# Nanobody mutations against a bacterial plasmid maintenance system killer protein

Target, the plasmid maintenance system killer protein: MDFRFSNKDLEKLYVDGKSKKYRLPNDIIDKFFARIQQIEAAKDIYDLWNDGGLNFEKLKGTESRYSMRLKLKYRLEMLIEWKNNEKSIGEFIIEEISNHYS

Starting nanobody: EVQLVESGGGLVQPGGSLTLSCAASGFSKGSVGWAWYRQAPGKKRELVAGIGARGYTTYMDSVKGRFTISRDNAKNSVYLQMNSLRAEDTAVYYCARPSGKTRFKRRTDHWGQGTLVTVSS

This is the structural model for those sequences.
């Protein structure tokens, strides 16, 4: 499925493997690259839903915000612009890498 | 402008091996990832393998354990080692690089002609 980045710093992190704004552990950057690849390779949303390792989920209380696991504390957050009425194929807008603290 | 040239395709028996190569010309600056795509007649183009700027690799499920993507930054090249080839691997193979606008998607005008891999007895 198609994707784009909501900001140039995320795009730079993906393309270059580094970004001045996103100073993340190397394994998080590697997982970020892998997750974008998995979005690209997915034929429809069900390829992502059915992959339990992604923990792909719609964020409660939002219309169109989703997340998937990068690593235990870190998640990748996105919006989806649907291309069909069934809401099974869409363009992913990569928005943020969030960190849940404990 | 970057041009991508694939090579190394051919006719091979089931269970055989091939190594595909892709060299970029018109070198663009920055460290970027690579990908291999394939397209069989009458089928959609599909992502086969990717390698990130930091060397992290991903594979489609059907090729895991059989195919290995690698890169040589000094030669501005990417490789796909294909082992244990099957009839279902028959396709035209294309290499691609990530761009600032589209991930692993090189438009047809950026992929050249590709390299044909035929697996048959």
């Amino acid at each position: 499925m198609d994707f784009r980045f909501s900001n140039k710093d995320l795009e730079k992190l993906y393309v270059d493997g580094k970004s001045k704004k996103y100073r993340l552990p190397n394994d998080i950057i590697d997982k970020f690259f892998a997750r974008i690849q998995q979005i690209e390779a997915a034929k429809d949303i069900y390829d992502l839903w059915n992959d339990g390792g992604l923990n792909f989920e719609k964020l409660k209380g939002t219309e169109s915000r989703y997340s998937m696991r990068l690593k235990l504390k870190y998640r990748l957050e996105m919006l989806i612009e649907w291309k069909n009425n069934e809401k099974s194929i869409g363009e992913f807008i990569i928005e943020e890498i969030s960190n849940h603290y404990s | 402008e970057v041009q991508l040239v694939e090579s190394g395709g051919g006719l091979v028996q089931p269970g055989g091996s091939l190594t595909l190569s892709c060299a970029a010309s018109g070198f663009s600056k920055g460290s970027v990832g690579w990908a291999w795509y394939r397209q069989a007649p009458g089928k959609k183009r599909e992502l086969v393998a990717g390698i990130g700027a930091r060397g992290y690799t991903t594979y489609m499920d059907s090729v895991k354990g059989r195919f290995t993507i690698s890169r040589d930054n000094a030669k501005n090249s990417v490789y796909l080692q294909m082992n244990s080839l099957r009839a279902e691997d028959t396709a035209v193979y294309y290499c691609a690089r990530p761009s600032g606008k589209t991930r692993f998607k090189r438009r047809t005008d950026h992929w050249g002609q590709g390299t044909l891999v035929t697996v048959s007895s």

The site is mostly helical. One stretch of the target carries Glu11, Tyr14, Val15 and Asp16, another runs from Asn26 through Asp30 and Phe33 to Ala41, and a strand contributes Phe3, Arg4 and Phe5. Numbering is sequential along each chain and follows no antibody scheme.

Every complex here is a computed model, and every outcome is a prediction rather than a measurement. Each mutant is built on and compared with the template, the best design so far. The first template is the starting nanobody, which has no reliable pose on the target.

## CDR3 and its neighbouring loops

Q: Is G100R worth synthesizing, judging by predicted binding?

A: Likely yes; the predicted gain is large. The binder now adopts a defined pose, with Arg100 in CDR3 lying against target Glu11 and Val15 and forming a salt bridge to Asp16. A long, positive side chain plausibly suits this acidic patch. This mutant becomes the template.

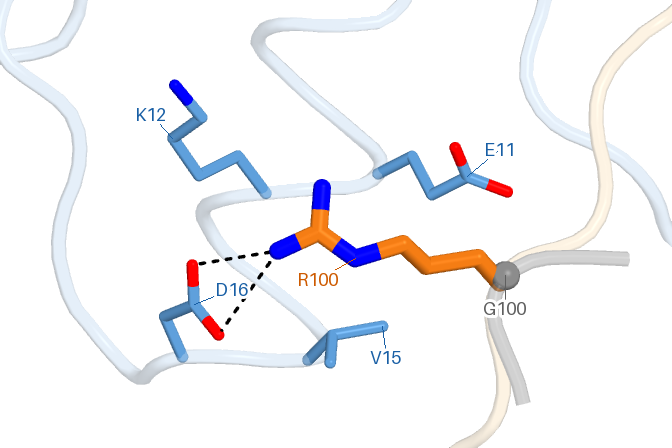
G100R beside target Glu11, Val15 and Asp16, with the old side chain gray, the new one orange and target residues blue. These views use one predicted model apiece and draw its polar contacts as dashes; the text goes by what most predictions agree on, which may be fewer bonds.

Q: Are R54G, R100A and T102Y expected to make a weaker binder?

A: Yes, the mutant is predicted to be weaker. The binder loses two salt bridges, from Arg54 in CDR2 to target Asp30 and from Arg100 to target Asp16. Gly54 offers Asp30 only a backbone hydrogen bond, and Ala100 rests on target Phe5. Binder position 102 makes no lasting contact either way.

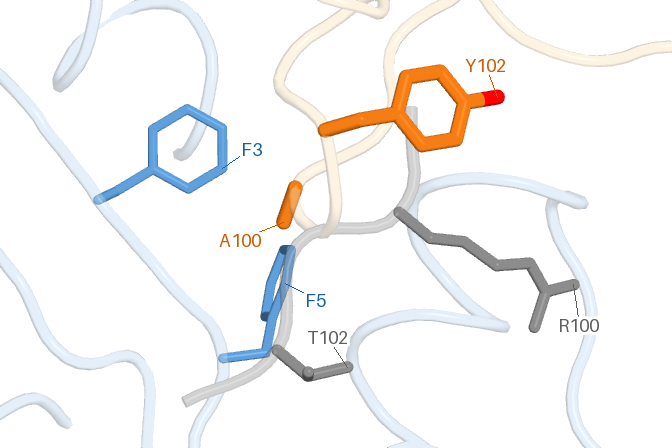
R100A and T102Y near target Phe3 and Phe5, with the old binder overlaid on the new pose.

Q: What is the expected outcome of G33K, I51T and T102E?

A: Much poorer predicted binding, with no dependable pose. In the template, Gly33 in CDR1 and Ile51 in CDR2 both graze target Phe33. More polar groups may fit badly beside that ring, but the three mutations cannot be judged separately.

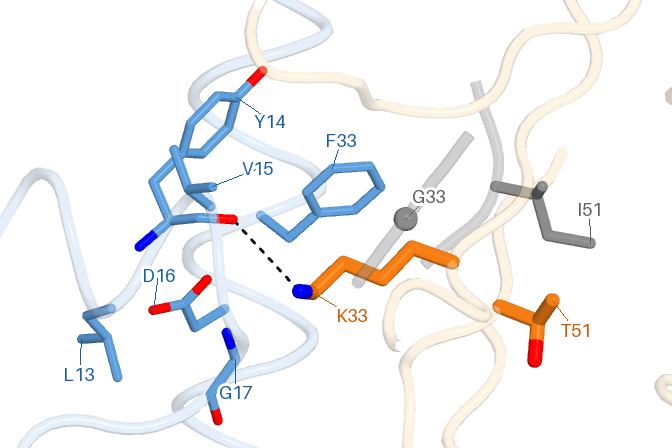
G33K and I51T near target Tyr14, Val15, Asp16 and Phe33.

## Around CDR2 and the target's Asp30 helix

Q: Is G52T predicted to strengthen or weaken binding?

A: To weaken it. Binder Gly52 only brushes target Phe33, whereas Thr52 presses against Phe33 and Asp30 and hydrogen-bonds to the latter. Yet the pose shifts, parting binder Tyr56 from target Lys31 and binder Arg100 from target Glu11. The local gains seem to cost more elsewhere.

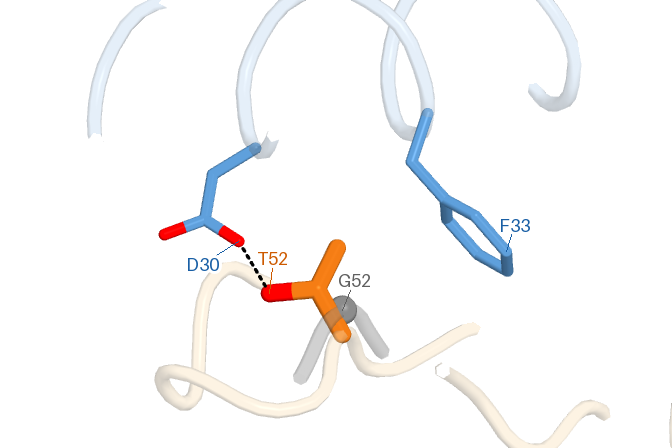
G52T beside target Asp30 and Phe33.

Q: Do W34L, T58Q and R100D strengthen or weaken the modelled complex?

A: They weaken it. Binder Leu34 loses a faint contact with target Phe33, and Gln58 trades target Gln37 and Gln38 for Ala34 as the pose moves. Asp100 gives up the salt bridge to target Asp16, and its negative charge probably suits that acidic patch poorly.

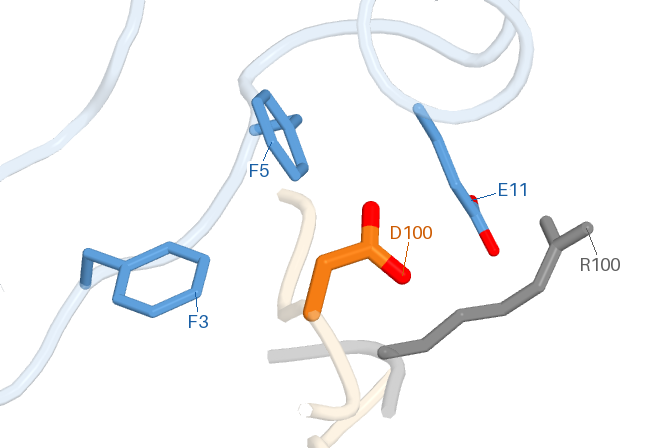
R100D near target Phe3, Phe5 and Glu11, with the old binder overlaid on the new pose.

Q: Is G52R worth making if the goal is higher predicted affinity?

A: No, it is predicted to bind far worse. No convincing pose remains, suggesting that arginine cannot fit where the binder's glycine approaches target Phe33.

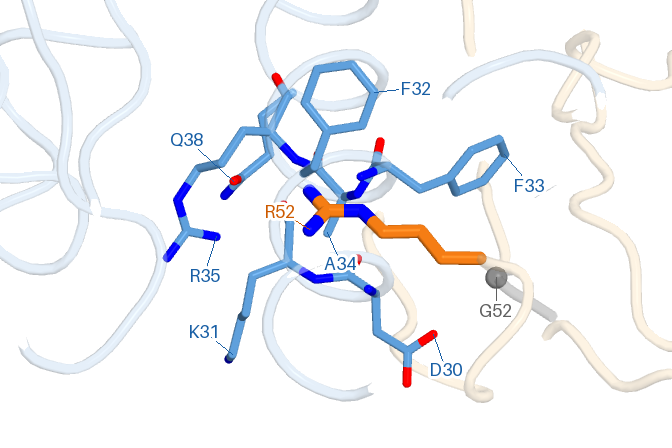
G52R overlaid on the earlier pose, near target Asp30, Phe33 and Ala34.

Q: Are S31Y, P98M and R103W predicted to make this a weaker binder?

A: Yes, much weaker by prediction, with no settled pose. In the template, Ser31 shares a backbone hydrogen bond with target Gly17, and Pro98 nestles against target Tyr14, Val15 and Phe33. Larger residues may disrupt both fits. Removing binder Arg103 from beside the like-charged target Arg4 does not rescue the combination.

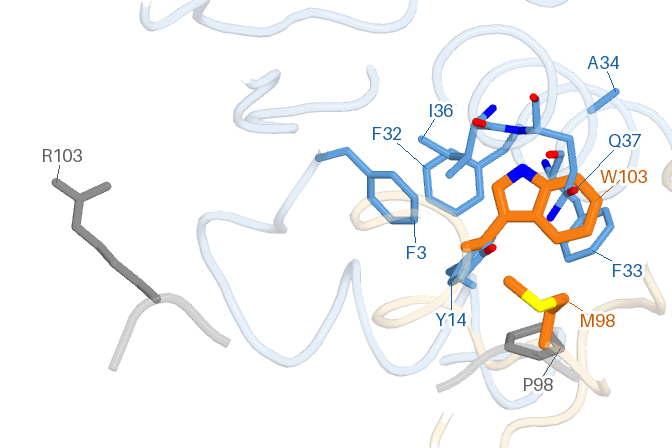
R103W and P98M overlaid on the earlier pose, near target Phe3, Tyr14 and Phe33.

Q: What should be expected from I51L, T58I and S99F?

A: Binding is expected to diminish. Binder Leu51 and Phe99 only skim the target, like their predecessors, while Ile58 exchanges target Gln37 and Gln38 for Ala34. The shift reaches the binder's framework: Tyr37 swaps its packing on target Glu40 for contacts with Gln37 and Ala41, and Leu47 leaves target Ala41. The added hydrophobic surface apparently finds little to cover.

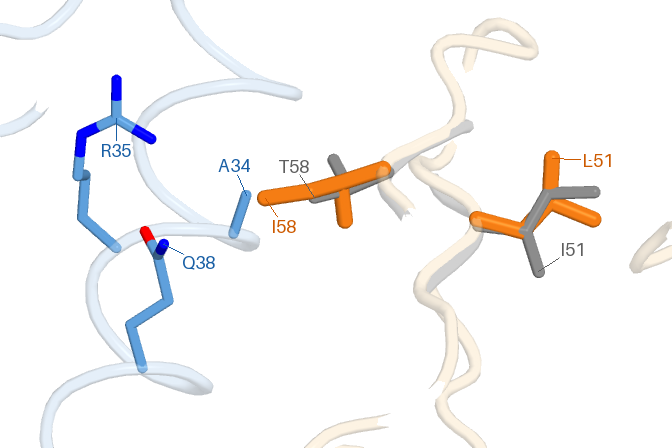
T58I and I51L near target Ala34, Arg35 and Gln38, with the old binder overlaid on the new pose.

Q: Are G52T, R54G and R106G predicted to strengthen or weaken binding?

A: To weaken it greatly, leaving no trustworthy pose. The binder loses the arginines that pair with target Asp30 and Glu91, at positions 54 and 106 respectively. Those losses may compound the cost of G52T alone.

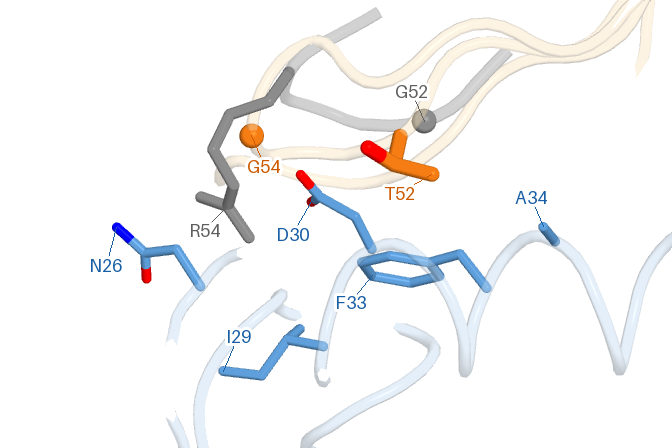
R54G and G52T near target Asn26, Asp30 and Phe33.

Q: Does R54E strengthen or weaken the computed complex?

A: It weakens it sharply, and the binder cannot be reliably placed. The template's Arg54 hydrogen-bonds to the backbone of target Asn26 and forms a salt bridge with Asp30. Glutamate would probably repel that aspartate.

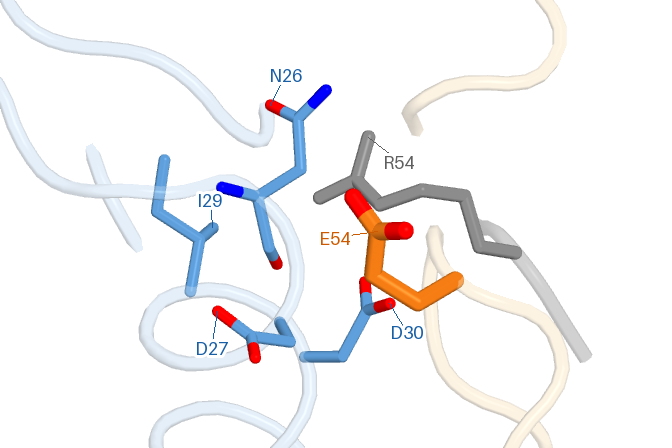
R54E overlaid on the earlier pose, near target Asn26, Asp27 and Asp30.

## The loops facing target Asp16 and Asp30

Q: Does the predicted affinity make S31A worth synthesizing?

A: No, it is expected to bind less well. Binder Ala31 loses the backbone hydrogen bond to target Gly17 and just grazes Val15. Since alanine has the same backbone groups, serine may help indirectly, by shaping CDR1.

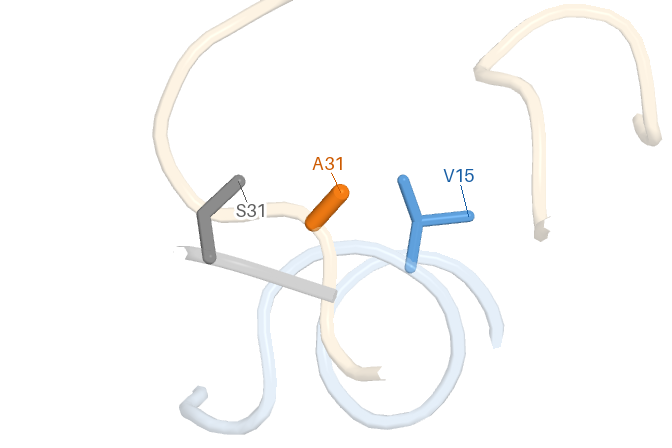
S31A near target Val15, with the old binder overlaid on the new pose.

Q: Would R54S be expected to make a weaker binder?

A: Yes, it is predicted to be far weaker. Binder Ser54 hydrogen-bonds to target Asp30, but the salt bridge and the Asn26 contacts disappear. The pose shifts, and binder Tyr37 no longer rests on target Glu40. A hydroxyl seems a poor substitute for arginine's reach and charge.

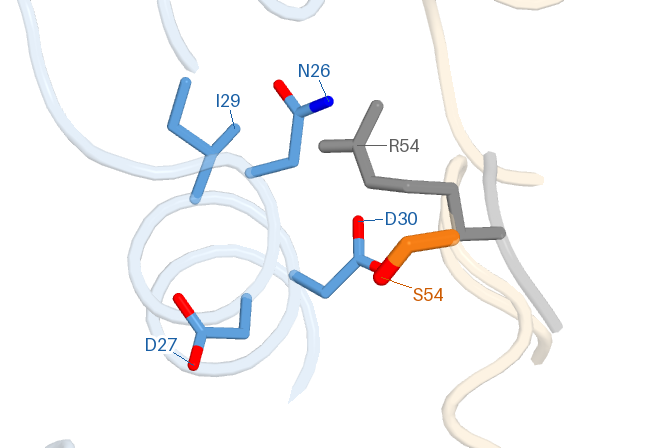
R54S near target Asn26, Ile29 and Asp30.

Q: What is the expected outcome of V32K, R100G and F104R?

A: Binding is predicted to improve. Binder Gly100 surrenders the salt bridge to target Asp16, but Lys32 in CDR1 makes one where valine merely lay against that aspartate. Arg104, like the phenylalanine it replaces, has no steady partner.

As the pose shifts, binder Ala53, Arg54 and Thr58 gain packing against target Asp16, Ile29 and Phe33, while binder Leu47, Arg54 and Tyr56 lose it against target Ala41, Asp30 and Lys31. Either loop can apparently supply the charge that Asp16 pairs with, though no single mutation can be credited with the gain. All three carry forward into the new template.

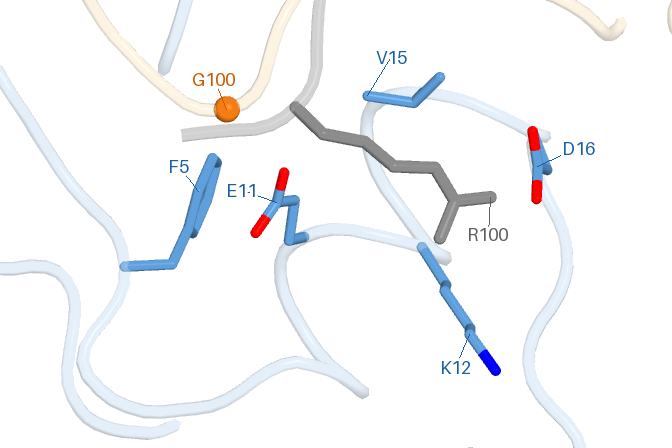
R100G near target Phe5, Glu11, Val15 and Asp16.

## Side chains along CDR2 and CDR3

Q: Are A53Y, S99D and R104H predicted to strengthen or weaken binding?

A: To weaken it severely. Binder Ala53 rests on target Asp16 alone, whereas Tyr53 also reaches Tyr14, Gly17, Ile29, Asp30 and Phe33. But the pose moves, and binder Arg54 loses its hydrogen bond to target Asn26 and its packing against Ile29. Binder Asp99 scarcely meets the target, and His104 makes no stable contact. The bulky ring may displace a better arrangement, though its effect is not isolated.

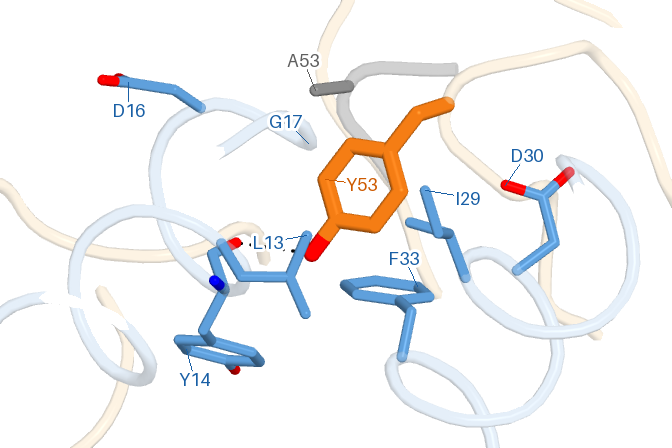
A53Y among target Tyr14, Asp16, Ile29, Asp30 and Phe33.

Q: Does R104N strengthen or weaken the modelled complex?

A: Neither; predicted binding stays about the same. Neither side chain at this CDR3 position holds a contact with the target, which probably explains the tolerance. The template keeps Arg104.

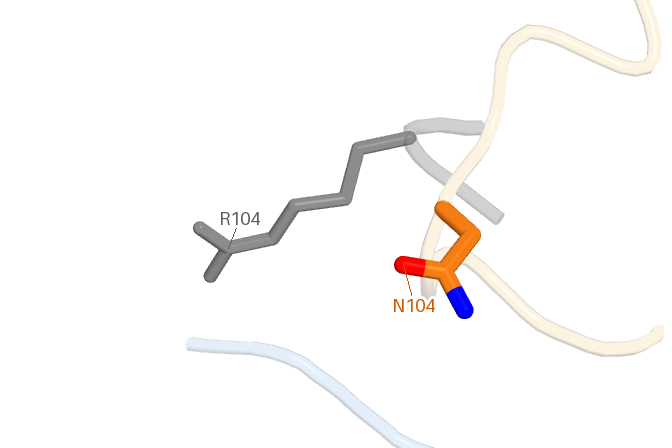
R104N, with the old binder overlaid on the new pose and no target residue close enough to draw.

Q: Is G52F worth making, going by its predicted binding?

A: No, it is predicted to bind much worse and has no credible pose. An aromatic ring might seem a natural partner for target Phe33, but the losses with threonine, arginine and phenylalanine suggest that binder position 52 has little room for a side chain.

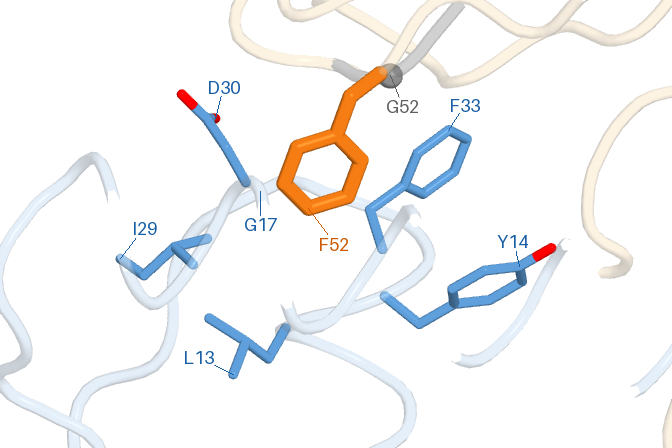
G52F near target Tyr14, Ile29, Asp30 and Phe33.

Q: Is R54T predicted to make this a weaker binder?

A: Yes, the expected loss is large. Like serine, binder Thr54 hydrogen-bonds to target Asp30 but forfeits the salt bridge. The contacts with target Asn26 and Ile29 also go, again pointing to a need for length and charge.

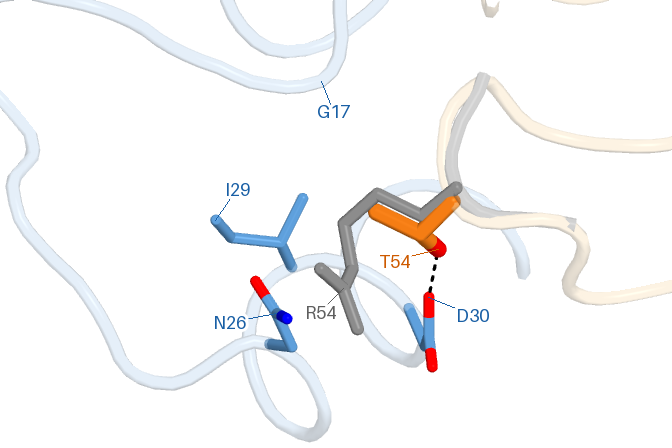
R54T near target Asn26, Ile29 and Asp30.

## The whole interface

The best design is the V32K, R100G, F104R mutant: EVQLVESGGGLVQPGGSLTLSCAASGFSKGSKGWAWYRQAPGKKRELVAGIGARGYTTYMDSVKGRFTISRDNAKNSVYLQMNSLRAEDTAVYYCARPSGKTRRKRRTDHWGQGTLVTVSS

With glycine back at position 100, it differs from the start only by V32K and F104R. It is predicted to bind far better than the start, with moderate confidence in the modelled interface.

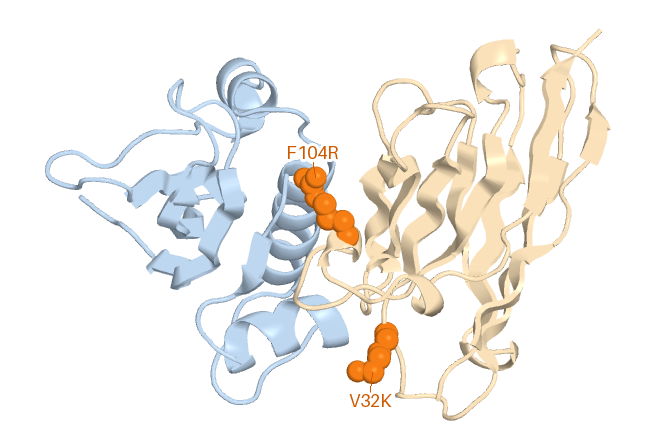
The final complex, with the target pale blue, the binder pale orange and side chains that differ from the start as orange spheres.

The predictions favor a positive partner for each of two target aspartates. Binder Arg54 pairs with Asp30 while reaching target Asn26 and Ile29. Binder Lys32 pairs with Asp16, a role Arg100 can also fill.

Around these pairs, the favored binder keeps Tyr56 and Thr58 against the target's Asp30 helix, framework Tyr37 and Leu47 on target Glu40 and Gln37, Pro98 on target Tyr14, and Thr102 on target Asp2 and Phe3. It also keeps small residues at Ser31, Gly52 and, less certainly, Ala53, while position 104 accepts arginine or asparagine.

The predictions argue against bulk at binder position 52, short or acidic side chains at 54, and leaving target Asp16 without a positive partner.